The target is a START domain-containing protein from Lacihabitans lacunae.

Target sequence: MNIKSLKTLFVFALILVGFNVSAQSSEWKFVKESNGVKVYYKTVEGSDIKEVKITTSFNASMNAIISVLTDVENYPKWVYGAVKSKEVSRQSAHDLNYYNKIDFPWPLSDRDIVIHTHITQDPKTKVVHSVSNANSSLVPLEKGYVRMTKFNSKWTFTPNGNNIKGEYEFSSNPGGNIPSWMVNMALDEGPVKTIQNLKKLIYSSESSNKSELVSLE

Starting binder: MTLLEFFQKYGGDEPPDEEFLKKFKEFMKKYGKKPPPDIDKMSEDELLDYYKRVAFAMFLLIILRQ

Predicted complex (target, then binder):
């Protein structure tokens, strides 16, 4: 251990500064806010993939939120575009597969999708993660539907005093120039409105749950 | 002209106005083999709703690479 002079120590400091010139990570950029729902984008360097994050605050118990999210057969009441949603299989209260039919307007063909969802909670922080992925082979193809095979999303629910912070993330590949009004309308009519309707449904049902935070395992 | 090319050419930063919806209606009548049978009977509100549904479905397919 031989630091012999102040000049030697100064040379080490310059070397450490050199390490800070490596590849940089992208940051979340704010896109819009509508009625308490915020949207962010992050570009992945070296890729045309964009990460999307949508944030909101729920004045509700964790149990009330998760109960609505796992009641998959009720999705047509609040999930934009969903016309049928059916539980296919369930490994536990917090691990399930479900099937959605999505009506598309002419000239686009109707779609269906099979989704696996797995929910966990950190035992120390009480943060809840709900991870969803396409699980396309679980349900046979149905005539008249185009099976969607690519879908990944994640909810993160963080206790924050009397509220729950919700963060919904998914990957997107826009592929080209999409008119900004079309992007904004699609976010408003799709995920933003879906999350706003989710909040309304949670609040209408919360009185029966007595608003208690519950540890999930 | 594809549906995406139509939106890229005639879409913009503002909500669709009456002139845009007329262009959209005329494009859809010529697009594909079987336009919606009642597109000529749609009110302006119905046509806007139809446009929103088409635009959302296209957006979903693009971002999910479907």
């Amino acid at each position: 251990m031989n630091i012999k002079s102040l000049k030697t120590l100064f040379v080490f400091a310059l070397i450490l500064v050199g390490f800070n010139v490596s590849a940089q990570s992208s940051e979340w950029k704010f896109v819009k806010e509508s009625n308490g729902v915020k949207v962010y984008y992050k570009t992945v360097e070296g890729s045309d993939i964009k990460e999307v994050k949508i944030t909101t605050s729920f004045n509700a118990s964790m149990n009330a939120i998760i109960s609505v999210l796992t009641d998959v057969e009720n999705y047509p009441k609040w999930v934009y575009g969903a016309v049928k949603s059916k539980e296919v299989s369930r490994q536990s209260a917090h691990d399930l597969n479900y099937y959605n039919k999505i009506d598309f307007p002419w000239p686009l063909s109707d779609r269906d999708i099979v989704i696996h969802t797995h929910i966990t909670q950190d035992p120390k922080t009480k943060v809840v993660h709900s991870v969803s992925n396409a699980n396309s082979s679980l349900v046979p193809l149905e005539k008249g539907y185009v099976r969607m095979t690519k879908f990944n999303s994640k909810w993160t629910f963080t206790p924050n005093g009397n509220n729950i912070k919700g963060e919904y993330e998914f990957s997107s590949n826009p592929g080209g120039n999409i008119p900004s009004w079309m992007v904004n309308m699609a976010l408003d009519e799709g995920p933003v409105k879906t999350i706003q309707n989710l909040k309304k449904l949670i609040y209408s049902s919360e009185s029966s749950n007595k608003s208690e935070l519950v540890s999930l395992e | 002209m594809t549906l995406l090319e139509f939106f890229q050419k005639y879409g913009g930063d503002e909500p669709p106005d009456e002139e845009f919806l007329k262009k959209f209606k005329e494009f859809m009548k010529k697009y594909g083999k079987k336009p919606p049978p009642d597109i000529d009977k749609m009110s302006e509100d119905e046509l806007l709703d139809y446009y929103k549904r088409v635009a959302f479905a296209m957006f979903l397919l693009i971002i999910l690479r479907q």

Every structure and outcome here comes from prediction, and no affinity was measured.

The first variant changed the binder's lysine 33 to glycine and isoleucine 62 to threonine. Loop residue Lys33 had no lasting target contact, while Ile62, in the third helix, lay against the target's Pro174 and Ile178. This was likely a far poorer binder than the starting design, which remained the baseline. No reliable placement emerged. Threonine may have been too small and polar for those nonpolar neighbours, though glycine could also have loosened the loop.

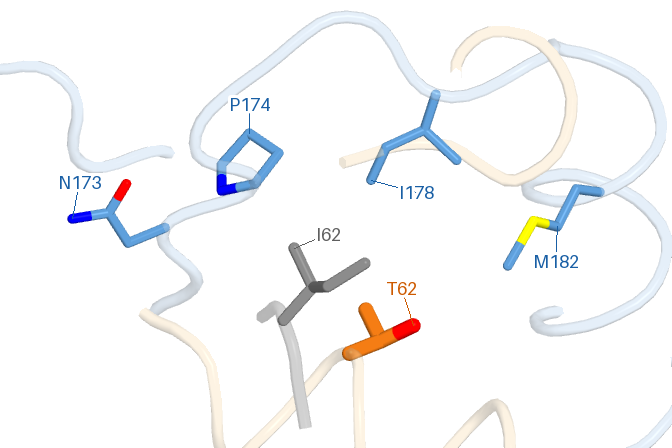
Isoleucine 62 to threonine, overlaid on the earlier pose near target Pro174 and Ile178, with the old side chain gray, the new one orange and target residues blue. The close-ups each come from a single predicted structure, whose polar contacts are dashed; the text goes by what most predictions agree on, which may be fewer bonds.

Next came glutamate 14 to lysine and arginine 53 to leucine. Loop residue Glu14 had grazed the target's Trp181, and Arg53, in the third helix, had rested on its Pro105. Predicted affinity was reduced, and the baseline stood. Leu53 kept that contact and added the target's Leu6 and Leu9, but binder Pro15 and Lys52 lost Trp181, which Lys14 only brushed. The added nonpolar contact may not have offset those losses.

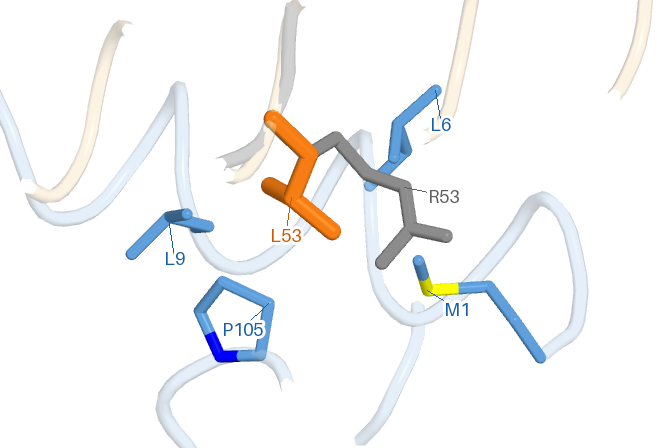
Arginine 53 to leucine near target Leu6, Leu9 and Pro105, with the old binder overlaid on the new pose.

The third variant combined methionine 28 to leucine, alanine 55 to valine and isoleucine 63 to methionine. From the second helix, Met28 had touched the target's Trp106 and Pro107; from the third, Ala55 had met its Met182, and Ile63 its Phe170 and Ser172. So mutated, the binder was predicted to bind more strongly and became the baseline. In a shifted pose, Leu28 kept only Trp106, while Val55 spread across the target's Trp181, Met182, Met185 and Ala186. Met63 reached the target's Lys50, Phe170 and Ile178, with a backbone hydrogen bond to Ser172. Fuller nonpolar packing plausibly helped, though no mutation was tested alone.

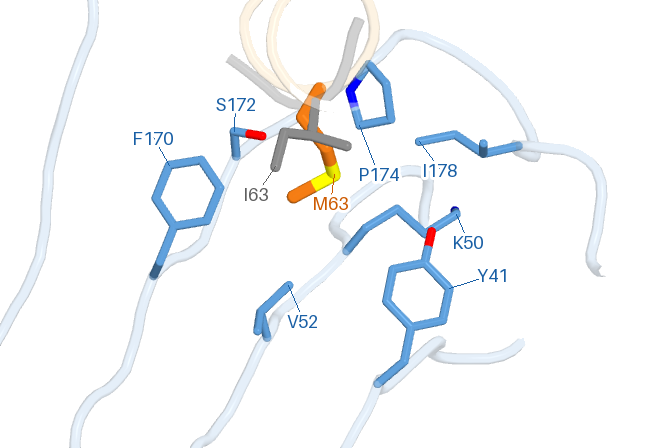
Isoleucine 63 to methionine among target Lys50, Phe170, Ser172 and Ile178.

Methionine 58 to isoleucine and leucine 64 to methionine altered third-helix contacts with the target's Leu108 and Phe170, respectively. The pair was expected to lower affinity and was dropped. Ile58 met the target's Met182 instead, and Met64 moved to its Met148 and Phe151. Binder Ile62 lost Met182, so the packing seems to have been rearranged without being improved.

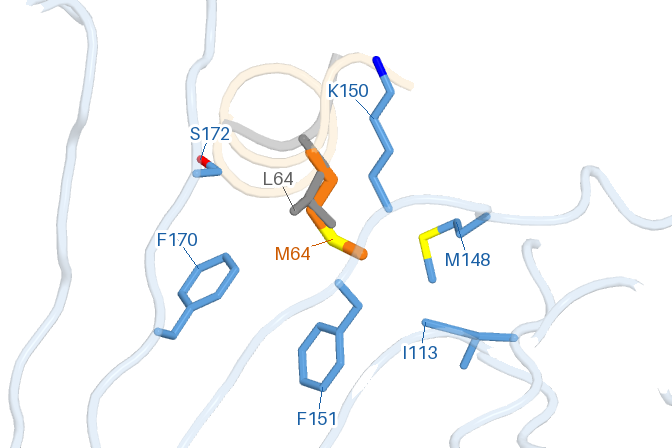
Leucine 64 to methionine near target Met148, Phe151 and Phe170.

Phenylalanine 7 to histidine was paired with glycine 32 to leucine. Phe7, in the first helix, had leaned on the target's Trp181, and loop residue Gly32 had skimmed its Trp106. The result was likely a much poorer binder than the baseline and was discarded. Its position on the target was uncertain. Histidine may have been too polar a partner for tryptophan, or the loop may have needed glycine's backbone freedom.

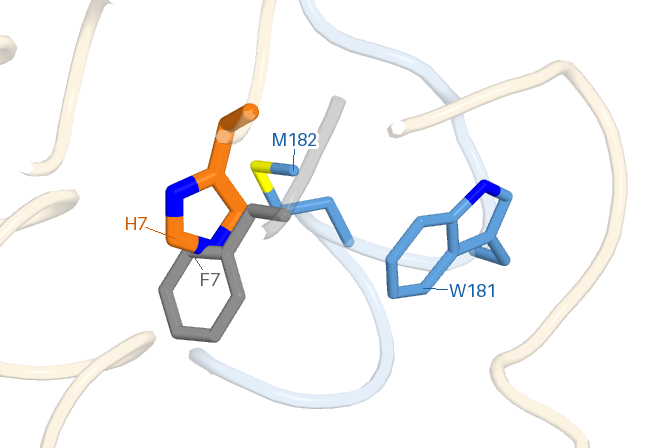
Phenylalanine 7 to histidine beside target Trp181 and Met182.

Arginine 53 to leucine returned, with leucine 60 to proline and leucine 64 to valine. Arg53 had contacted the target's Pro105, and both leucines its Phe170. Predicted affinity fell sharply, leaving the baseline in place. No dependable complex was modelled. Proline is the main suspect, since it lacks the backbone hydrogen-bond donor a helix needs, but the other mutations may have contributed.

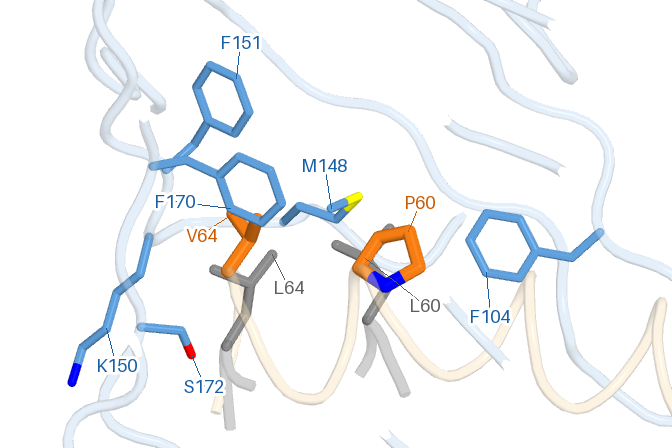
Leucine 60 to proline and leucine 64 to valine near target Phe104, Phe151 and Phe170.

The seventh variant took leucine 3 to asparagine and isoleucine 62 to phenylalanine. Leu3, in the first helix, had covered the target's Pro107 and Leu108, and Ile62 its Ile178 and Met182. This binder was predicted to bind far less strongly and was set aside. Asn3 hardly reached the old partners, and Phe62 exchanged Met182 for the target's Pro174 and Asn177. Binder Tyr31 also lost the target's Trp106 and Pro107. Uncovering that nonpolar loop probably outweighed a new salt bridge from binder Lys34 to target Asp110.

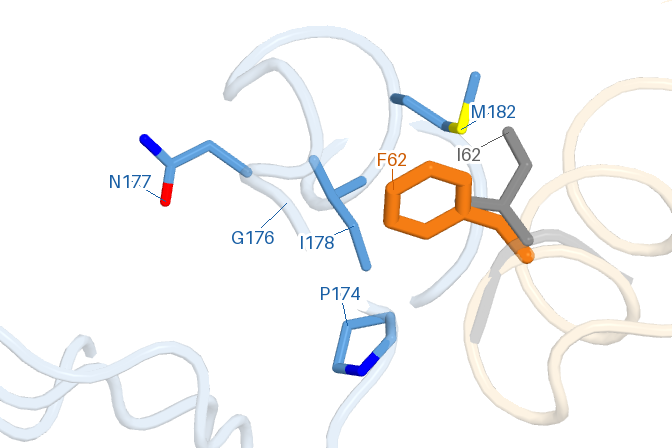
Isoleucine 62 to phenylalanine near target Pro174, Asn177, Ile178 and Met182.

Phenylalanine 56 to isoleucine, phenylalanine 59 to leucine and leucine 60 to isoleucine came together in the third helix. Phe56 had touched the target's Tyr80 and Ala186, Leu60 its Phe170, and Phe59 a broad pocket including its Tyr41, Val52, Val183 and Leu187. The mutations were expected to lower affinity and were not kept. The pose moved, with Ile56 retaining its partners and Ile60 turning to Tyr80. Leu59 lost those pocket residues while keeping the target's Ile178, Met182 and Ala186, suggesting that leucine was too small to fill the space.

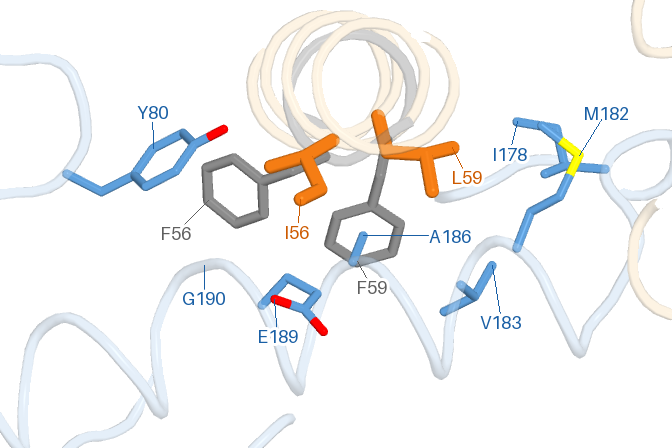
Phenylalanine 56 to isoleucine and phenylalanine 59 to leucine near target Tyr80, Ile178, Met182 and Ala186.

Tyrosine 51 to lysine accompanied glutamine 66 to arginine. Tyr51, in the third helix, had rested against the target's Met185, while terminal Gln66 had hydrogen-bonded with its Arg111 and Thr149 and touched Lys150. This was likely a far poorer binder, so the baseline held. Lys51 still met Met185, but Arg66 moved to the target's Pro174 and Gly175, giving up those bonds. Arginine may have been unwelcome beside the positively charged Arg111 and Lys150.

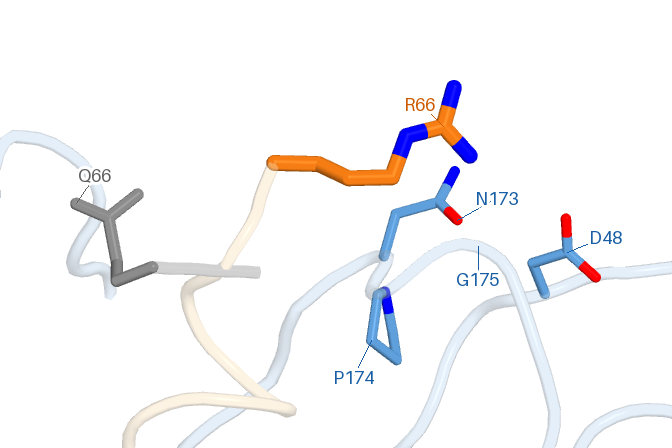
Glutamine 66 to arginine near target Pro174 and Gly175, with the old binder overlaid on the new pose.

Tyrosine 50 to methionine was then tried with glutamine 66 to alanine. Tyr50, in the third helix, had lain on the target's Pro105 and hydrogen-bonded to its Trp106 backbone; Gln66 had the contacts just described. Predicted affinity was greatly reduced, and neither mutation was retained. Met50 merely touched Trp106, and Ala66 kept only the backbone bond to target Arg111. Losing two side chains that could bond to the target's backbone probably hurt, as may the loss of binder Lys52's salt bridge with target Glu189.

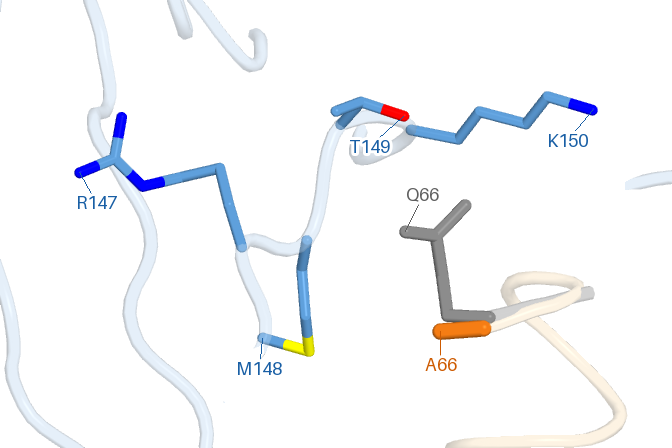
Glutamine 66 to alanine beside target Met148, Thr149 and Lys150.

The next variant combined proline 35 to asparagine, valine 55 to isoleucine and leucine 64 to phenylalanine. Loop residue Pro35 had touched the target's Trp106, Val55 its helix around Met182, and Leu64 its Phe170. The binder was predicted to bind less strongly, and the baseline stayed. Ile55 gained no partners, while Phe64 added the target's Lys150 and Phe151. Asn35 only grazed Trp106, binder Tyr31 lost it, and binder Met58 lost the target's Leu108. Thinner coverage of that loop may explain the decline.

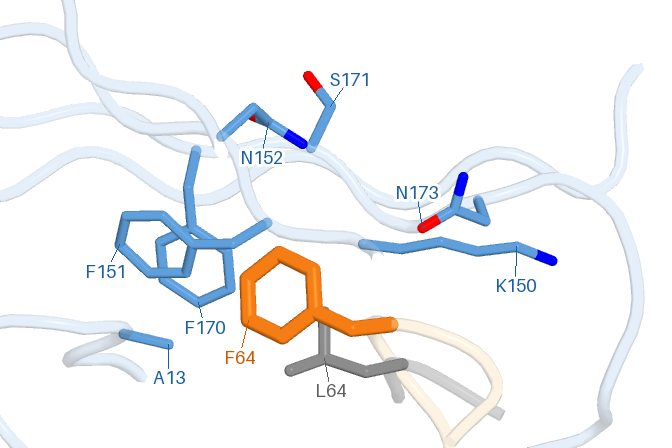
Leucine 64 to phenylalanine near target Lys150, Phe151 and Phe170.

Proline 35 to glycine and proline 36 to arginine replaced two loop residues that had both contacted the target's Trp106. The pair was expected to raise affinity and entered the baseline. Gly35 scarcely reached the tryptophan, but Arg36 lay against it and binder Pro37 joined in. Arginine can stack on aromatic rings, and a more flexible loop may have settled better around this one.

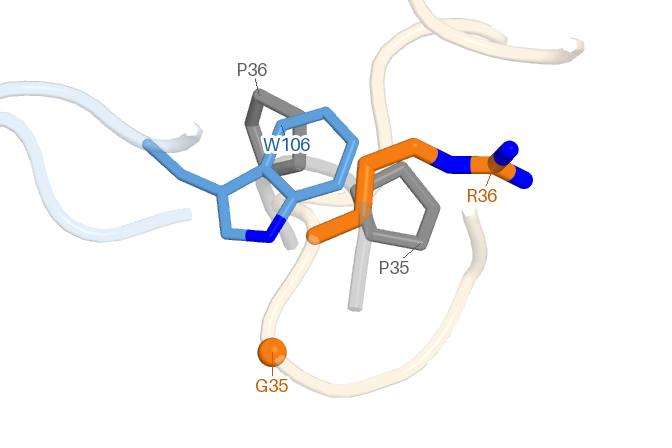
Proline 35 to glycine and proline 36 to arginine beside target Trp106.

Leucine 64 to phenylalanine was tried again, now with glycine 12 to serine. Leu64 had touched the target's Phe170, and loop residue Gly12 had brushed its Trp181. This was likely a better binder, and both mutations were carried forward. Ser12 remained peripheral, while Phe64 contacted the target's Phe151, Phe170 and Ser172, and binder Phe59 also gained Phe170. An aromatic cluster plausibly helped. However, Phe64 had also appeared in a variant predicted to be weaker, so any benefit may depend on the accompanying mutations.

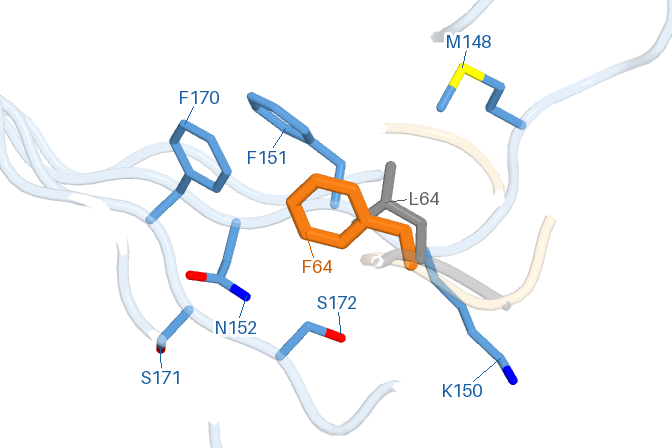
Leucine 64 to phenylalanine among target Phe151, Phe170 and Ser172.

Glycine 32 to proline came with phenylalanine 56 to tyrosine and leucine 61 to aspartate. Gly32 had skimmed the target's Trp106, Phe56 had met its Tyr80, Ala186 and Pro191, and third-helix Leu61 its Phe104, Leu108 and Arg111. Predicted affinity was reduced, and the variant was dropped. Pro32 gained a backbone hydrogen bond with Trp106, and Tyr56 kept the old partners. Asp61 formed a salt bridge with Arg111 but lost Phe104 and Leu108, probably a poor trade in such nonpolar surroundings.

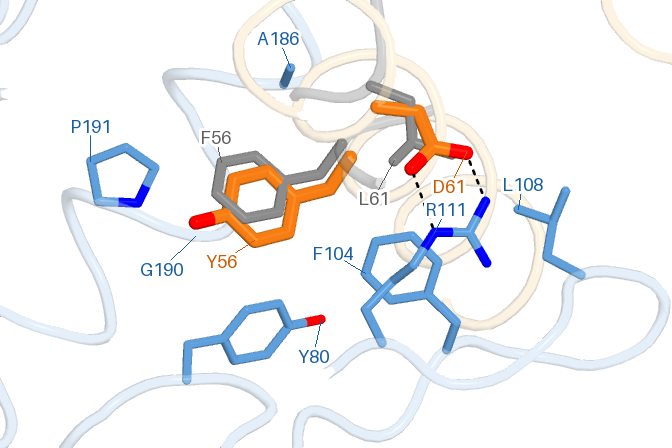
Phenylalanine 56 to tyrosine and leucine 61 to aspartate near target Tyr80, Phe104, Leu108 and Arg111.

Another variant changed tyrosine 31 to tryptophan, leucine 60 to phenylalanine and methionine 63 to glutamine. Tyr31, in the second helix, had covered the target's Trp106 and Pro107, Leu60 by now had no persistent contact, and Met63 had spanned the target's Lys50, Phe170, Ser171, Ser172 and Ile178. This binder was predicted to bind much less strongly and was rejected. Trp31 kept both partners, and Phe60 found the target's Phe104 and Met148. Gln63 hydrogen-bonded to Ser172 and touched Ile178 but lost the rest, suggesting that a polar amide substituted poorly for methionine, though crowding by the larger rings remained possible.

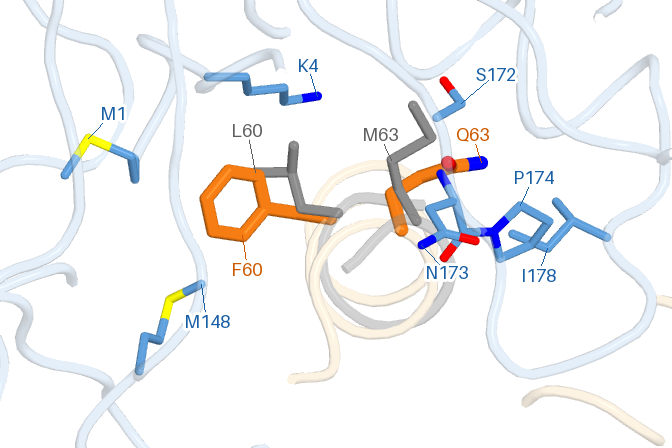
Leucine 60 to phenylalanine and methionine 63 to glutamine near target Met148, Ser172 and Ile178.

The best design was therefore the thirteenth variant, carrying Ser12, Leu28, Gly35, Arg36, Val55, Met63 and Phe64. Its interface was modelled with confidence, and it was predicted to bind far better than the start.

Final binder: MTLLEFFQKYGSDEPPDEEFLKKFKEFLKKYGKKGRPDIDKMSEDELLDYYKRVVFAMFLLIMFRQ

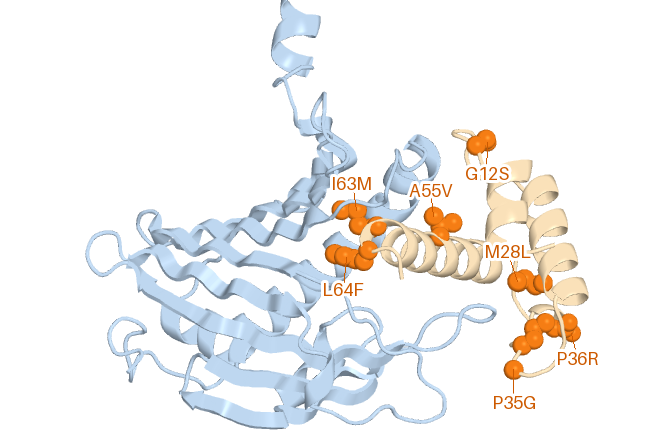
The final complex, with the target pale blue, the binder pale orange and side chains that differ from the start as orange spheres.

The predictions favored a largely nonpolar third helix, although mutations always came in groups, leaving each position's role an inference. Binder Val55 and Phe59 fitted the target's helix from Trp181 to Leu187, with Phe7 and Phe56 alongside. Met63 and Phe64 supplied a long, flexible side chain and an aromatic ring around the target's Phe170, and aliphatic Ile62 covered its Ile178.

The target's loop from Phe104 to Leu108 favored nonpolar cover from binder Leu3, Met58 and Leu61, with Tyr31, Arg36 and Pro37 around its Trp106. Binder Tyr50 and Gln66 added hydrogen bonds to the target's backbone. The predictions argued against replacing those two, shrinking Phe59, putting proline inside the third helix, or placing polar side chains at binder positions 3, 7, 61, 62 and 63, even when a new salt bridge or hydrogen bond resulted.